# Nanobody design against diadenosine hexaphosphate hydrolase

The target was diadenosine hexaphosphate hydrolase from Rhodobacterales.

Target sequence: MTEGLMKTWTDLVQPLLRRPRQLQVAAICYRDAPLGRQVLLITSRGTGRWIVPKGWPIDGLNAVEAALQEAWEEAGVKARVERAEPAGHFDYDKRHDEGYETPVEAHVFKVCIDRLEDSYPEAGERDRQWFTPEEAANRVQEPGLQAILRQM

Starting nanobody, numbered sequentially along the chain: QVQLVESGGGLVQAGASLRLSCAASGSIFSLRNAAIGWYRQAPGKQRELVAAIVLYDGATNYADSVKGRFTISRDRAKNMVYLQMNSLKPEDTAVYYCNFGLERRGRLTQSWGQGTQVTVSS

The predicted pose of the binder on its target:
Amino acid sequence: MTEGLMKTWTDLVQPLLRRPRQLQVAAICYRDAPLGRQVLLITSRGTGRWIVPKGWPIDGLNAVEAALQEAWEEAGVKARVERAEPAGHFDYDKRHDEGYETPVEAHVFKVCIDRLEDSYPEAGERDRQWFTPEEAANRVQEPGLQAILRQM
Amino acid sequence: QVQLVESGGGLVQAGASLRLSCAASGSIFSLRNAAIGWYRQAPGKQRELVAAIVLYDGATNYADSVKGRFTISRDRAKNMVYLQMNSLKPEDTAVYYCNFGLERRGRLTQSWGQGTQVTVSS
Repeated sequence: MTEGLMKTWTDLVQPLLRRPRQLQVAAICYRDAPLGRQVLLITSRGTGRWIVPKGWPIDGLNAVEAALQEAWEEAGVKARVERAEPAGHFDYDKRHDEGYETPVEAHVFKVCIDRLEDSYPEAGERDRQWFTPEEAANRVQEPGLQAILRQM
Repeated sequence: QVQLVESGGGLVQAGASLRLSCAASGSIFSLRNAAIGWYRQAPGKQRELVAAIVLYDGATNYADSVKGRFTISRDRAKNMVYLQMNSLKPEDTAVYYCNFGLERRGRLTQSWGQGTQVTVSS
């Protein structure tokens, strides 16, 4: 017999678990160097936390194309769509400027880059840095993203 | 198996603050349909959920009676969940329980701590 409490799991927890999730795309940009694989992280503009390039779907682009567009705009990455592969998804709550949060599911693509450019749309607004997969997993905060990075 | 141990209860005067801690065992923060909640049970009353946090993404919810006064938070590295209780009132007097809940296909599985007493005097 369950407890018939005024404030229960059904009242306070189920609404959080059953929130609709909004969809984003994300790119794990990597290169293979003589000492091993490296992945690219960037800092978020708001909090300065280490993240991967990500953003909303773009009309007229498929998911991979949108992820690579975000990688170009946010990190200066040049890469070929046909070299990108799905790499899973992760969830997070996106904080909006008005102070509320919405649940987001980010679909991840991994891609071996052709090159980084020094002049790109968000150059100077974010730091970017190469890490080993394990170091990158230790720097990001989302558990699902950490798991994907450790499998790189 | 998730084991939960609460601490931080005590006797305080109205208006004071307390911070409760819940130490959890096991790797729980990657579970998508799981939450930790703080329940309380006053003498002669049924146990009620006052604050909850979804473990995967940190989303929170609160009962109206504590909203604005209580804050639930998590520390993934230490496997800890906290309840910061400010502006305490005599009606907050209860045994506070940490609860881990996992919901799959409409079934809720729960693990409970042993509870910690909070007493707020006028």

All structures and changes in binding described here were predicted by a computational model, and none was measured.

1. Changing Ala59 to Pro in the nanobody's CDR2 gave neither a better nor a poorer predicted binder. The starting design had no reliable placement on the target, and the mutant had none either. Proline restricts the backbone, but any stiffening of this loop brought no visible benefit. The starting design remained the best design so far.

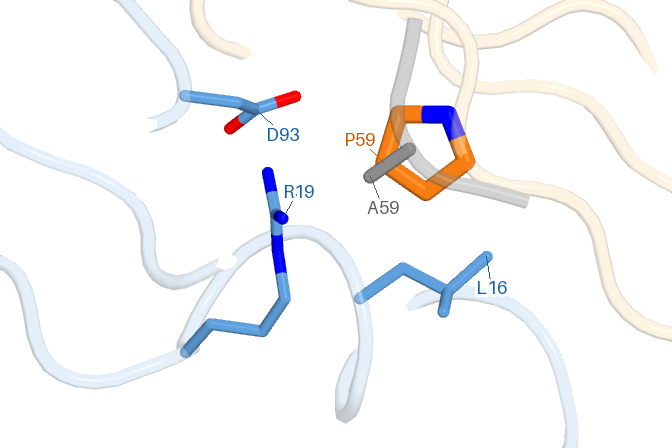
Ala59 to Pro, with the old side chain in gray, the new one in orange and target residues Leu16, Arg19 and Asp93 in blue. Only one of the repeated predictions is pictured each time, with dashes for its possible hydrogen bonds; a bond that most other predictions lack is treated as absent in the text.

2. With Arg32 changed to Lys in CDR1, the mutant was about as good a predicted binder as the starting design. The nanobody could now be placed, but Lys32 only grazed the target's Leu17 and Tyr100. One long, positively charged side chain had replaced another without finding a firm partner, and the change was dropped.

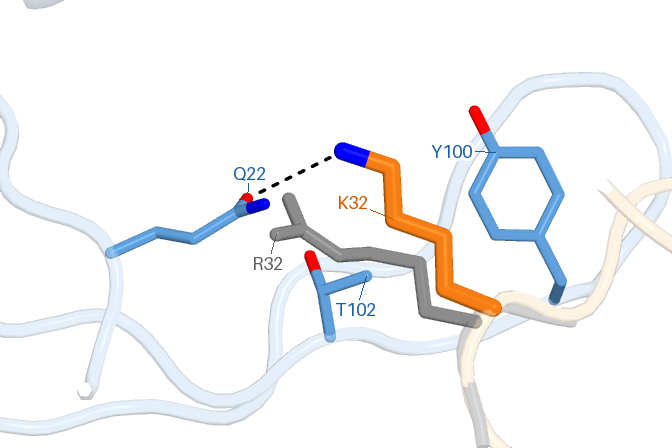
Arg32 to Lys near target Gln22, Tyr100 and Thr102, with the old binder superimposed on the new pose.

3. Arg32 to Tyr, at the same CDR1 position, produced a comparable predicted binder. Where the arginine had no dependable contacts, the tyrosine lay against the target's Leu23, Pro57, Asn62 and Ala63. This largely nonpolar patch is a reasonable home for an aromatic ring, and the contacts do not explain why reaching it brought no gain. The starting design was kept.

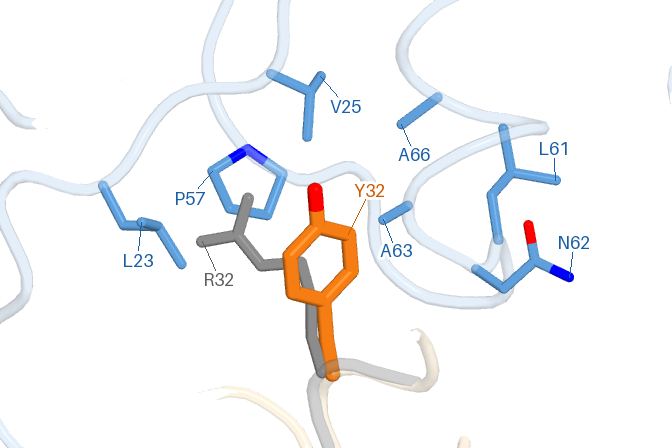
Arg32 to Tyr among target Leu23, Val25, Pro57, Asn62 and Ala63, with the old binder overlaid on the new pose.

4. The CDR2 change Ala59 to Gly left the nanobody much the same as a predicted binder. Its position on the target stayed uncertain. Glycine loosens a backbone where proline constrains it, and since neither helped, flexibility at this position was probably not what held the starting design back. Ala59 stayed.

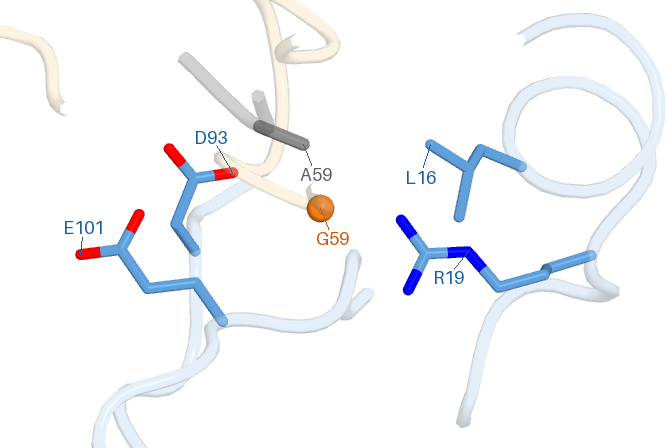
Ala59 to Gly, shown with target Leu16, Arg19, Asp93 and Glu101.

5. Replacing Ala35 with Gly at the end of CDR1 made for an equivalent predicted binder. Removing the methyl group offered the target nothing new to hold, and the model still could not settle on a binding mode. The starting design was still the best design so far.

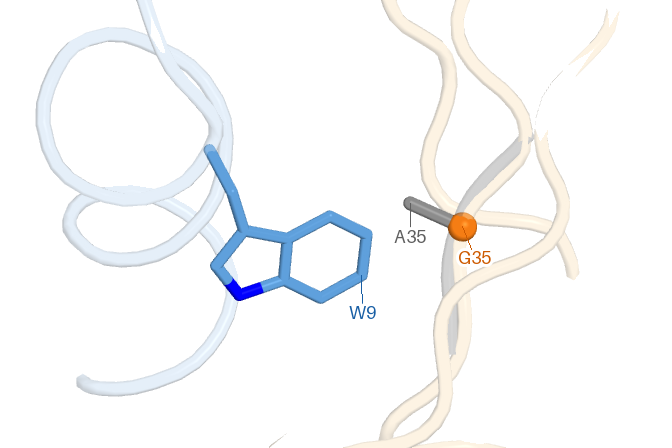
Ala35 to Gly and target Trp9, with the old binder placed onto the new pose.

6. This mutant combined Arg32 to Ile in CDR1 with Tyr56 to Ser in CDR2, and it was on a par with the starting design as a predicted binder. In the placement that emerged, Ile32 rested against the target's Arg21, while Ser56 only brushed its Asp93. Such sparse contact probably buried too little surface to matter. Neither change was retained.

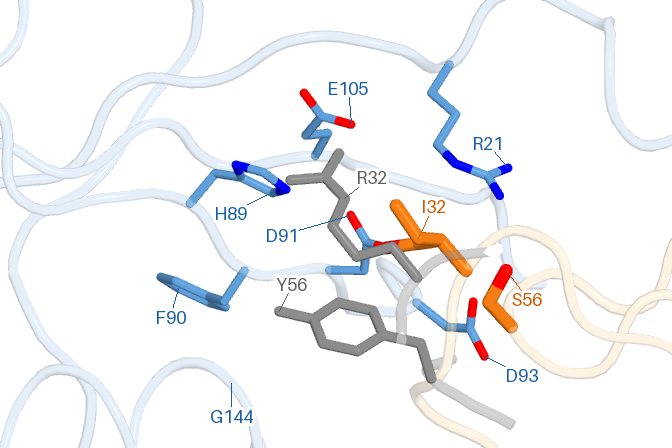
Arg32 to Ile and Tyr56 to Ser, with target residues including Arg21, Asp91, Asp93 and Glu105.

7. Two CDR1 changes, Ser30 to Asn and Arg32 to Phe, together gave a better predicted binder. The previously unplaced loop now had a defined seat. Phe32 nestled among the target's Leu23, Val25, Pro57, Asn62 and Ala63, and made a backbone hydrogen bond with its Arg21. Asn30 leaned on target Asn62 and formed a backbone-to-backbone hydrogen bond with Ala63. A nonpolar ring in a nonpolar patch, with hydrogen bonds holding the loop beside it, is a plausible source of the gain. Tyrosine had reached much the same patch without benefit, however, so the lack of a hydroxyl, the presence of Asn30 or both may have mattered. The double mutant became the best design so far.

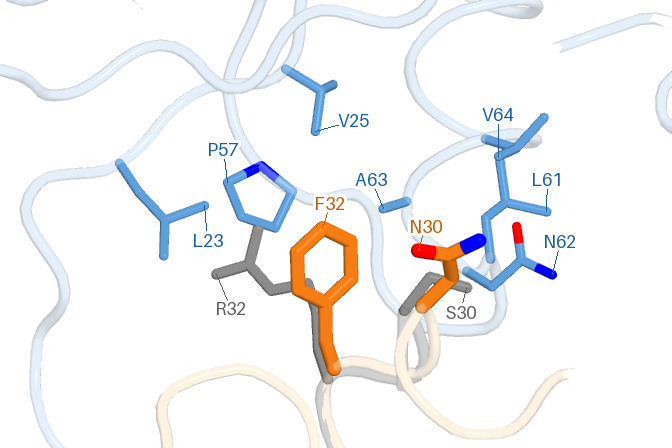
Ser30 to Asn and Arg32 to Phe beside target Leu23, Val25, Pro57, Asn62 and Ala63, with the old binder superimposed on the new pose.

8. Changing the neighboring CDR1 residue, Asn33, to Trp yielded a far better predicted binder. The asparagine had made only glancing contact with the target's Leu17 and Asp59. Tryptophan pressed against both and also reached Pro57 and Ile58, while the nanobody's Arg104 in CDR3 gained a contact with target Gly60. The broad indole ring probably filled a space between the target's helix and loop that a small polar side chain had left open. Trp33 was carried forward with Asn30 and Phe32.

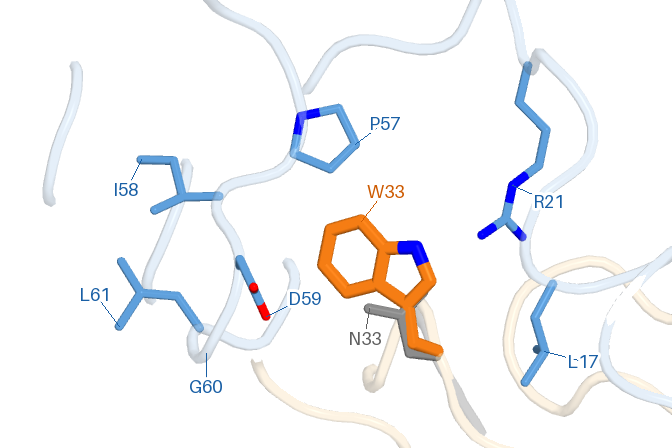
Asn33 to Trp, surrounded by target Leu17, Pro57, Ile58, Asp59 and Gly60.

9. Val54 to Leu in CDR2 resulted in a poorer predicted binder than the best design so far. Leucine touched the same target residues as valine, Leu16 and Leu17, but contacts around it shifted. The nanobody's Trp33 gained a hydrogen bond to the backbone of target Ile58 and lost its contact with Leu17, and the nanobody's Asp57 lost a salt bridge to target Arg21. The longer side chain may have crowded a spot that valine already filled, displacing its neighbors. Val54 was retained.

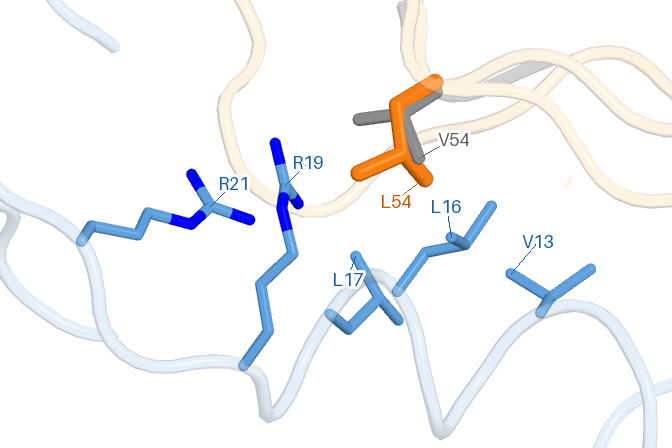
Val54 to Leu, shown with target Val13, Leu16, Leu17, Arg19 and Arg21.

10. Asn30 to Glu in CDR1 was paired with Asn99 to Asp in CDR3, and the mutant was a poorer predicted binder. Glu30 preserved the backbone hydrogen bond with target Ala63 but gave up the contact with Asn62. Asp99, like the asparagine before it, only skimmed target Trp9. The lost contact could account for the decline, as could the cost of bringing two negative charges near the interface without salt bridges to the target. The changes were not tested separately, and both were discarded.

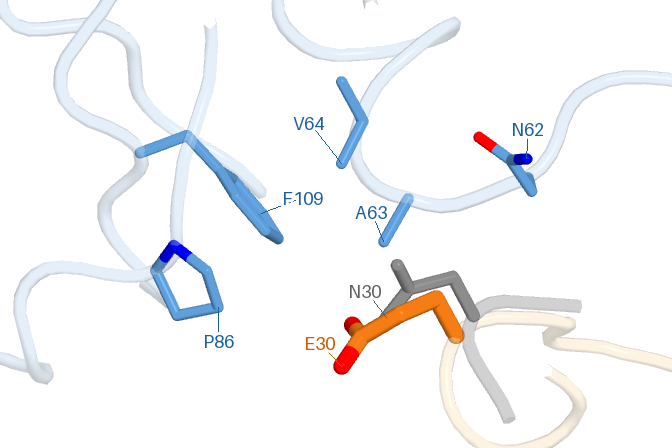
Asn30 to Glu, with target Asn62, Ala63, Val64, Pro86 and Phe109.

11. The mutant carrying Asn30 to Thr and Phe32 to Arg, both in CDR1, was a far poorer predicted binder. The nanobody could no longer be placed reliably, even with Trp33 present. Asn30 had held the loop against target Asn62 and Ala63, and Phe32 had occupied the patch around Leu23, Val25 and Pro57. A charged arginine seems ill suited to that patch, although this mutant alone could not apportion the loss between the two changes. The best design so far was unchanged.

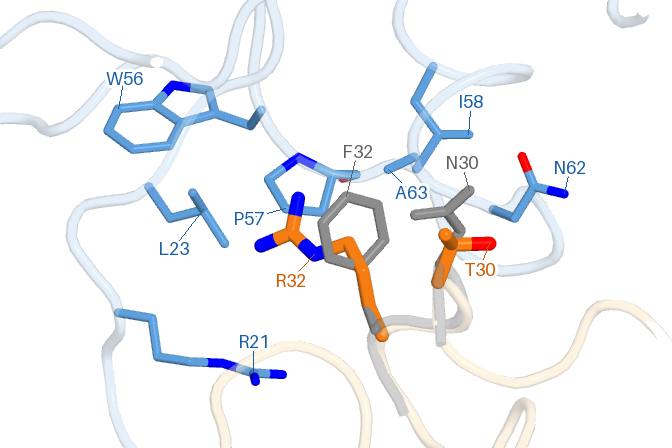
Asn30 to Thr and Phe32 to Arg near target Arg21, Leu23, Pro57, Asn62 and Ala63, with the mutant overlaid on the earlier design's pose.

12. A change from Ala52 to Met in CDR2 made the nanobody a better predicted binder. Alanine had scarcely reached the target's Val13, whereas methionine lay against both Val13 and Leu16 on the nonpolar face of a helix. Its long, flexible side chain probably closed a gap there, which appears to have outweighed the loss of a hydrogen bond from the nanobody's Asn61 to the backbone of target Leu12. With Met52 added, this became the best design so far.

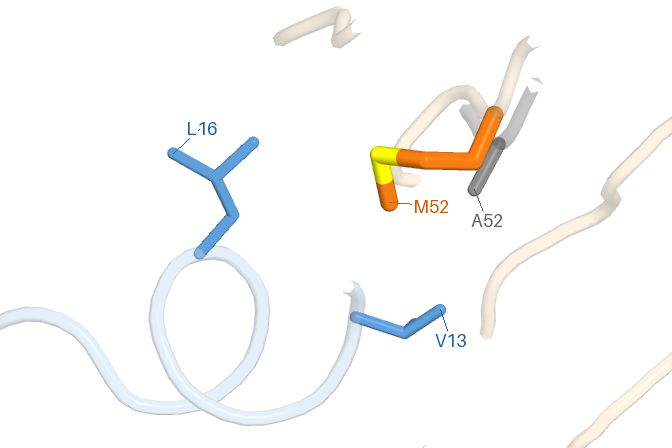
Ala52 to Met, next to target Val13 and Leu16.

13. When Leu108 in CDR3 was changed to Ile, the outcome was a poorer predicted binder. Leucine had contacted both Met6 and Trp9 of the target, and isoleucine kept only Trp9. The two side chains are equal in size and similarly hydrophobic, so shape was the likely cause: isoleucine branches closer to the backbone and may have been unable to span both partners. Leu108 stayed.

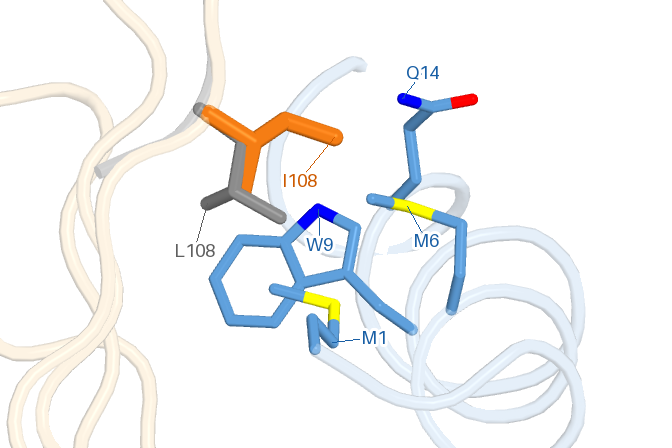
Leu108 to Ile, with target Met1, Met6, Trp9 and Gln14.

14. Leu108 to Phe, at the same CDR3 site, gave a poorer predicted binder than the best design so far. The ring kept the contact with target Trp9 but lost Met6, just as isoleucine had. Extra bulk was therefore no substitute, and the two mutants together suggest that leucine's particular shape let it meet both residues. The change was not kept.

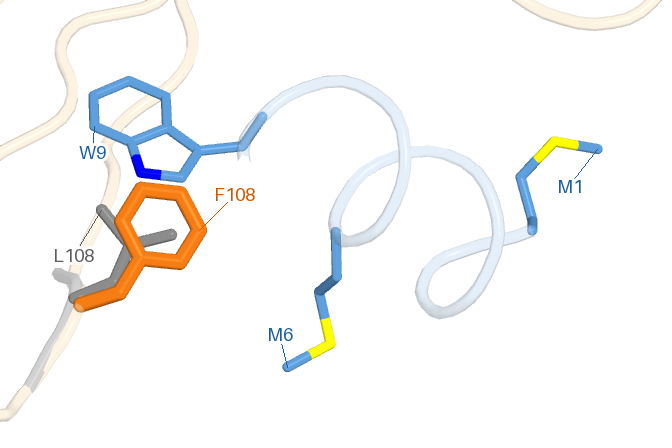
Leu108 to Phe, with target Met1, Met6 and Trp9.

15. Reversing a charge in CDR2, Asp57 to Arg, produced a far poorer predicted binder. The aspartate had formed salt bridges with the target's Arg19 and Arg21. Arg57 lost both and sat against the like charge of Arg19, though it found a new salt bridge with target Glu105. Elsewhere, the nanobody's Phe32 lost its backbone hydrogen bond with target Arg21, its Arg47 parted from target Leu5, and its Glu103 from target Leu17. Repulsion in place of attraction probably disturbed the fit across the interface. Asp57 was retained.

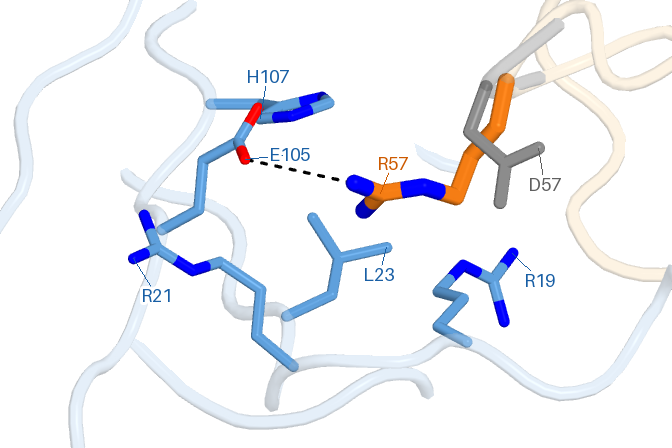
Asp57 to Arg, among target Arg19, Arg21, Leu23, Glu105 and His107.

16. Gly101 to Asn and Leu102 to Ile, adjacent changes in CDR3, made a far poorer predicted binder. Both original residues had lightly touched target Trp9. Asn101 now hydrogen bonded to it, while Ile102 had no consistent contact with the target. The nanobody's Asn61 regained its hydrogen bond to the backbone of target Leu12, and its Leu108 reached target Met1. Against these gains, the nanobody's Glu103 lost its hydrogen bond to Trp9 and its contacts with target Gln14 and Leu17. Either change could have reshaped the loop and moved Glu103, which seems to have cost more than the new contacts returned. Neither was carried forward.

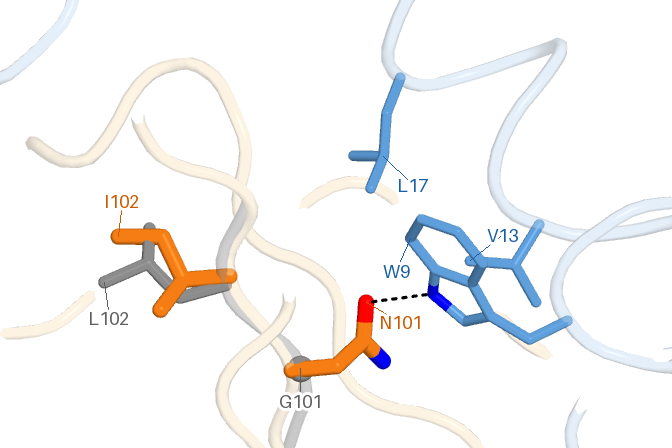
Gly101 to Asn and Leu102 to Ile, with target Trp9, Val13 and Leu17.

17. Phe32 to Arg in CDR1, made on its own, left a far poorer predicted binder. The phenylalanine had been in contact with target Leu23, Val25, Pro57, Asn62 and Ala63, with a backbone hydrogen bond to Arg21. With arginine there, the nanobody had no dependable placement, despite keeping Asn30, Trp33 and Met52. This single change showed how much the modelled interface relied on position 32, probably because the patch accommodates a nonpolar ring much more readily than a charge. Phe32 was kept.

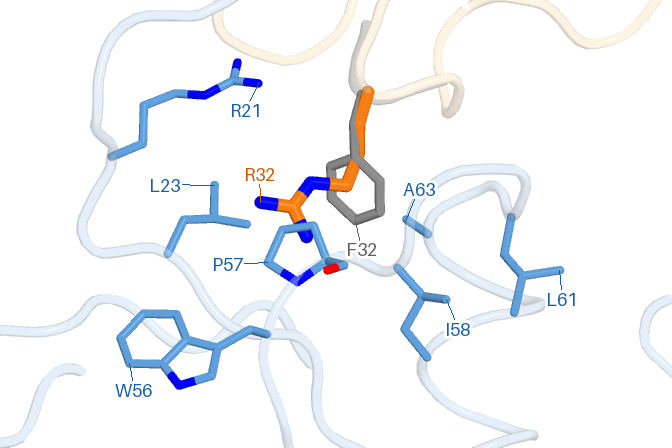
Phe32 to Arg near target Arg21, Leu23, Trp56, Pro57 and Ala63, with the mutant superimposed on the earlier design's pose.

The best design overall was mutant 12, which carried Ser30 to Asn, Arg32 to Phe, Asn33 to Trp and Ala52 to Met. It was a far better predicted binder than the starting design, and its interface was modelled with confidence.

Final nanobody sequence: QVQLVESGGGLVQAGASLRLSCAASGSIFNLFWAAIGWYRQAPGKQRELVAMIVLYDGATNYADSVKGRFTISRDRAKNMVYLQMNSLKPEDTAVYYCNFGLERRGRLTQSWGQGTQVTVSS

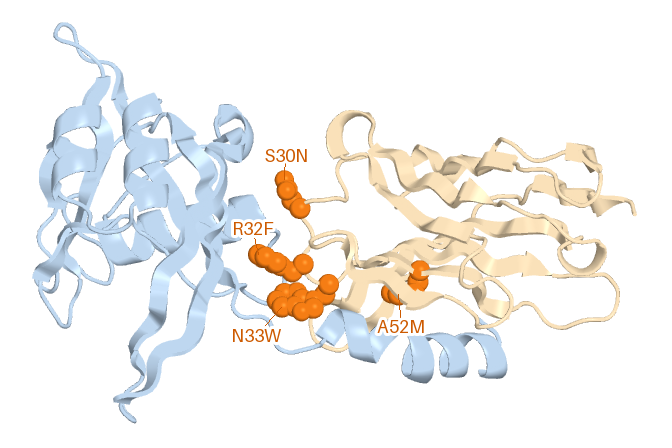
The whole final complex, with the target in pale blue, the nanobody in pale orange and the side chains that differ from the start as orange spheres.

For this target, the predictions favored aromatic side chains in CDR1: Phe32 in the patch formed by target Leu23, Val25 and Pro57, and Trp33 between target Leu17 and the loop from Pro57 to Asp59. Asn30 accompanied them at target Asn62 and Ala63, though its own contribution was never isolated. Along the target's N-terminal helical region, the predictions favored nonpolar side chains of the right shape: the long Met52 at Val13 and Leu16, the compact Val54 at Leu16 and Leu17, and Leu108 at Met6 and Trp9. The nanobody's framework residues Tyr39, Arg47 and Trp112 met target Leu5, and its Leu49 met Thr8 and Leu12, but these positions were not varied.

Among the polar contacts, the predictions favored a negative charge at nanobody position 57, facing target Arg19 and Arg21. They also appeared to favor a CDR3 that held Glu103 in place, hydrogen bonded to target Trp9 and Gln14 and salt bridged to Arg18. The changes they argued against most strongly were arginine at nanobody position 32 or 57 and the paired replacement of Gly101 and Leu102. Leucine at 54, isoleucine or phenylalanine at 108, and acidic residues at 30 and 99 together were also disfavored.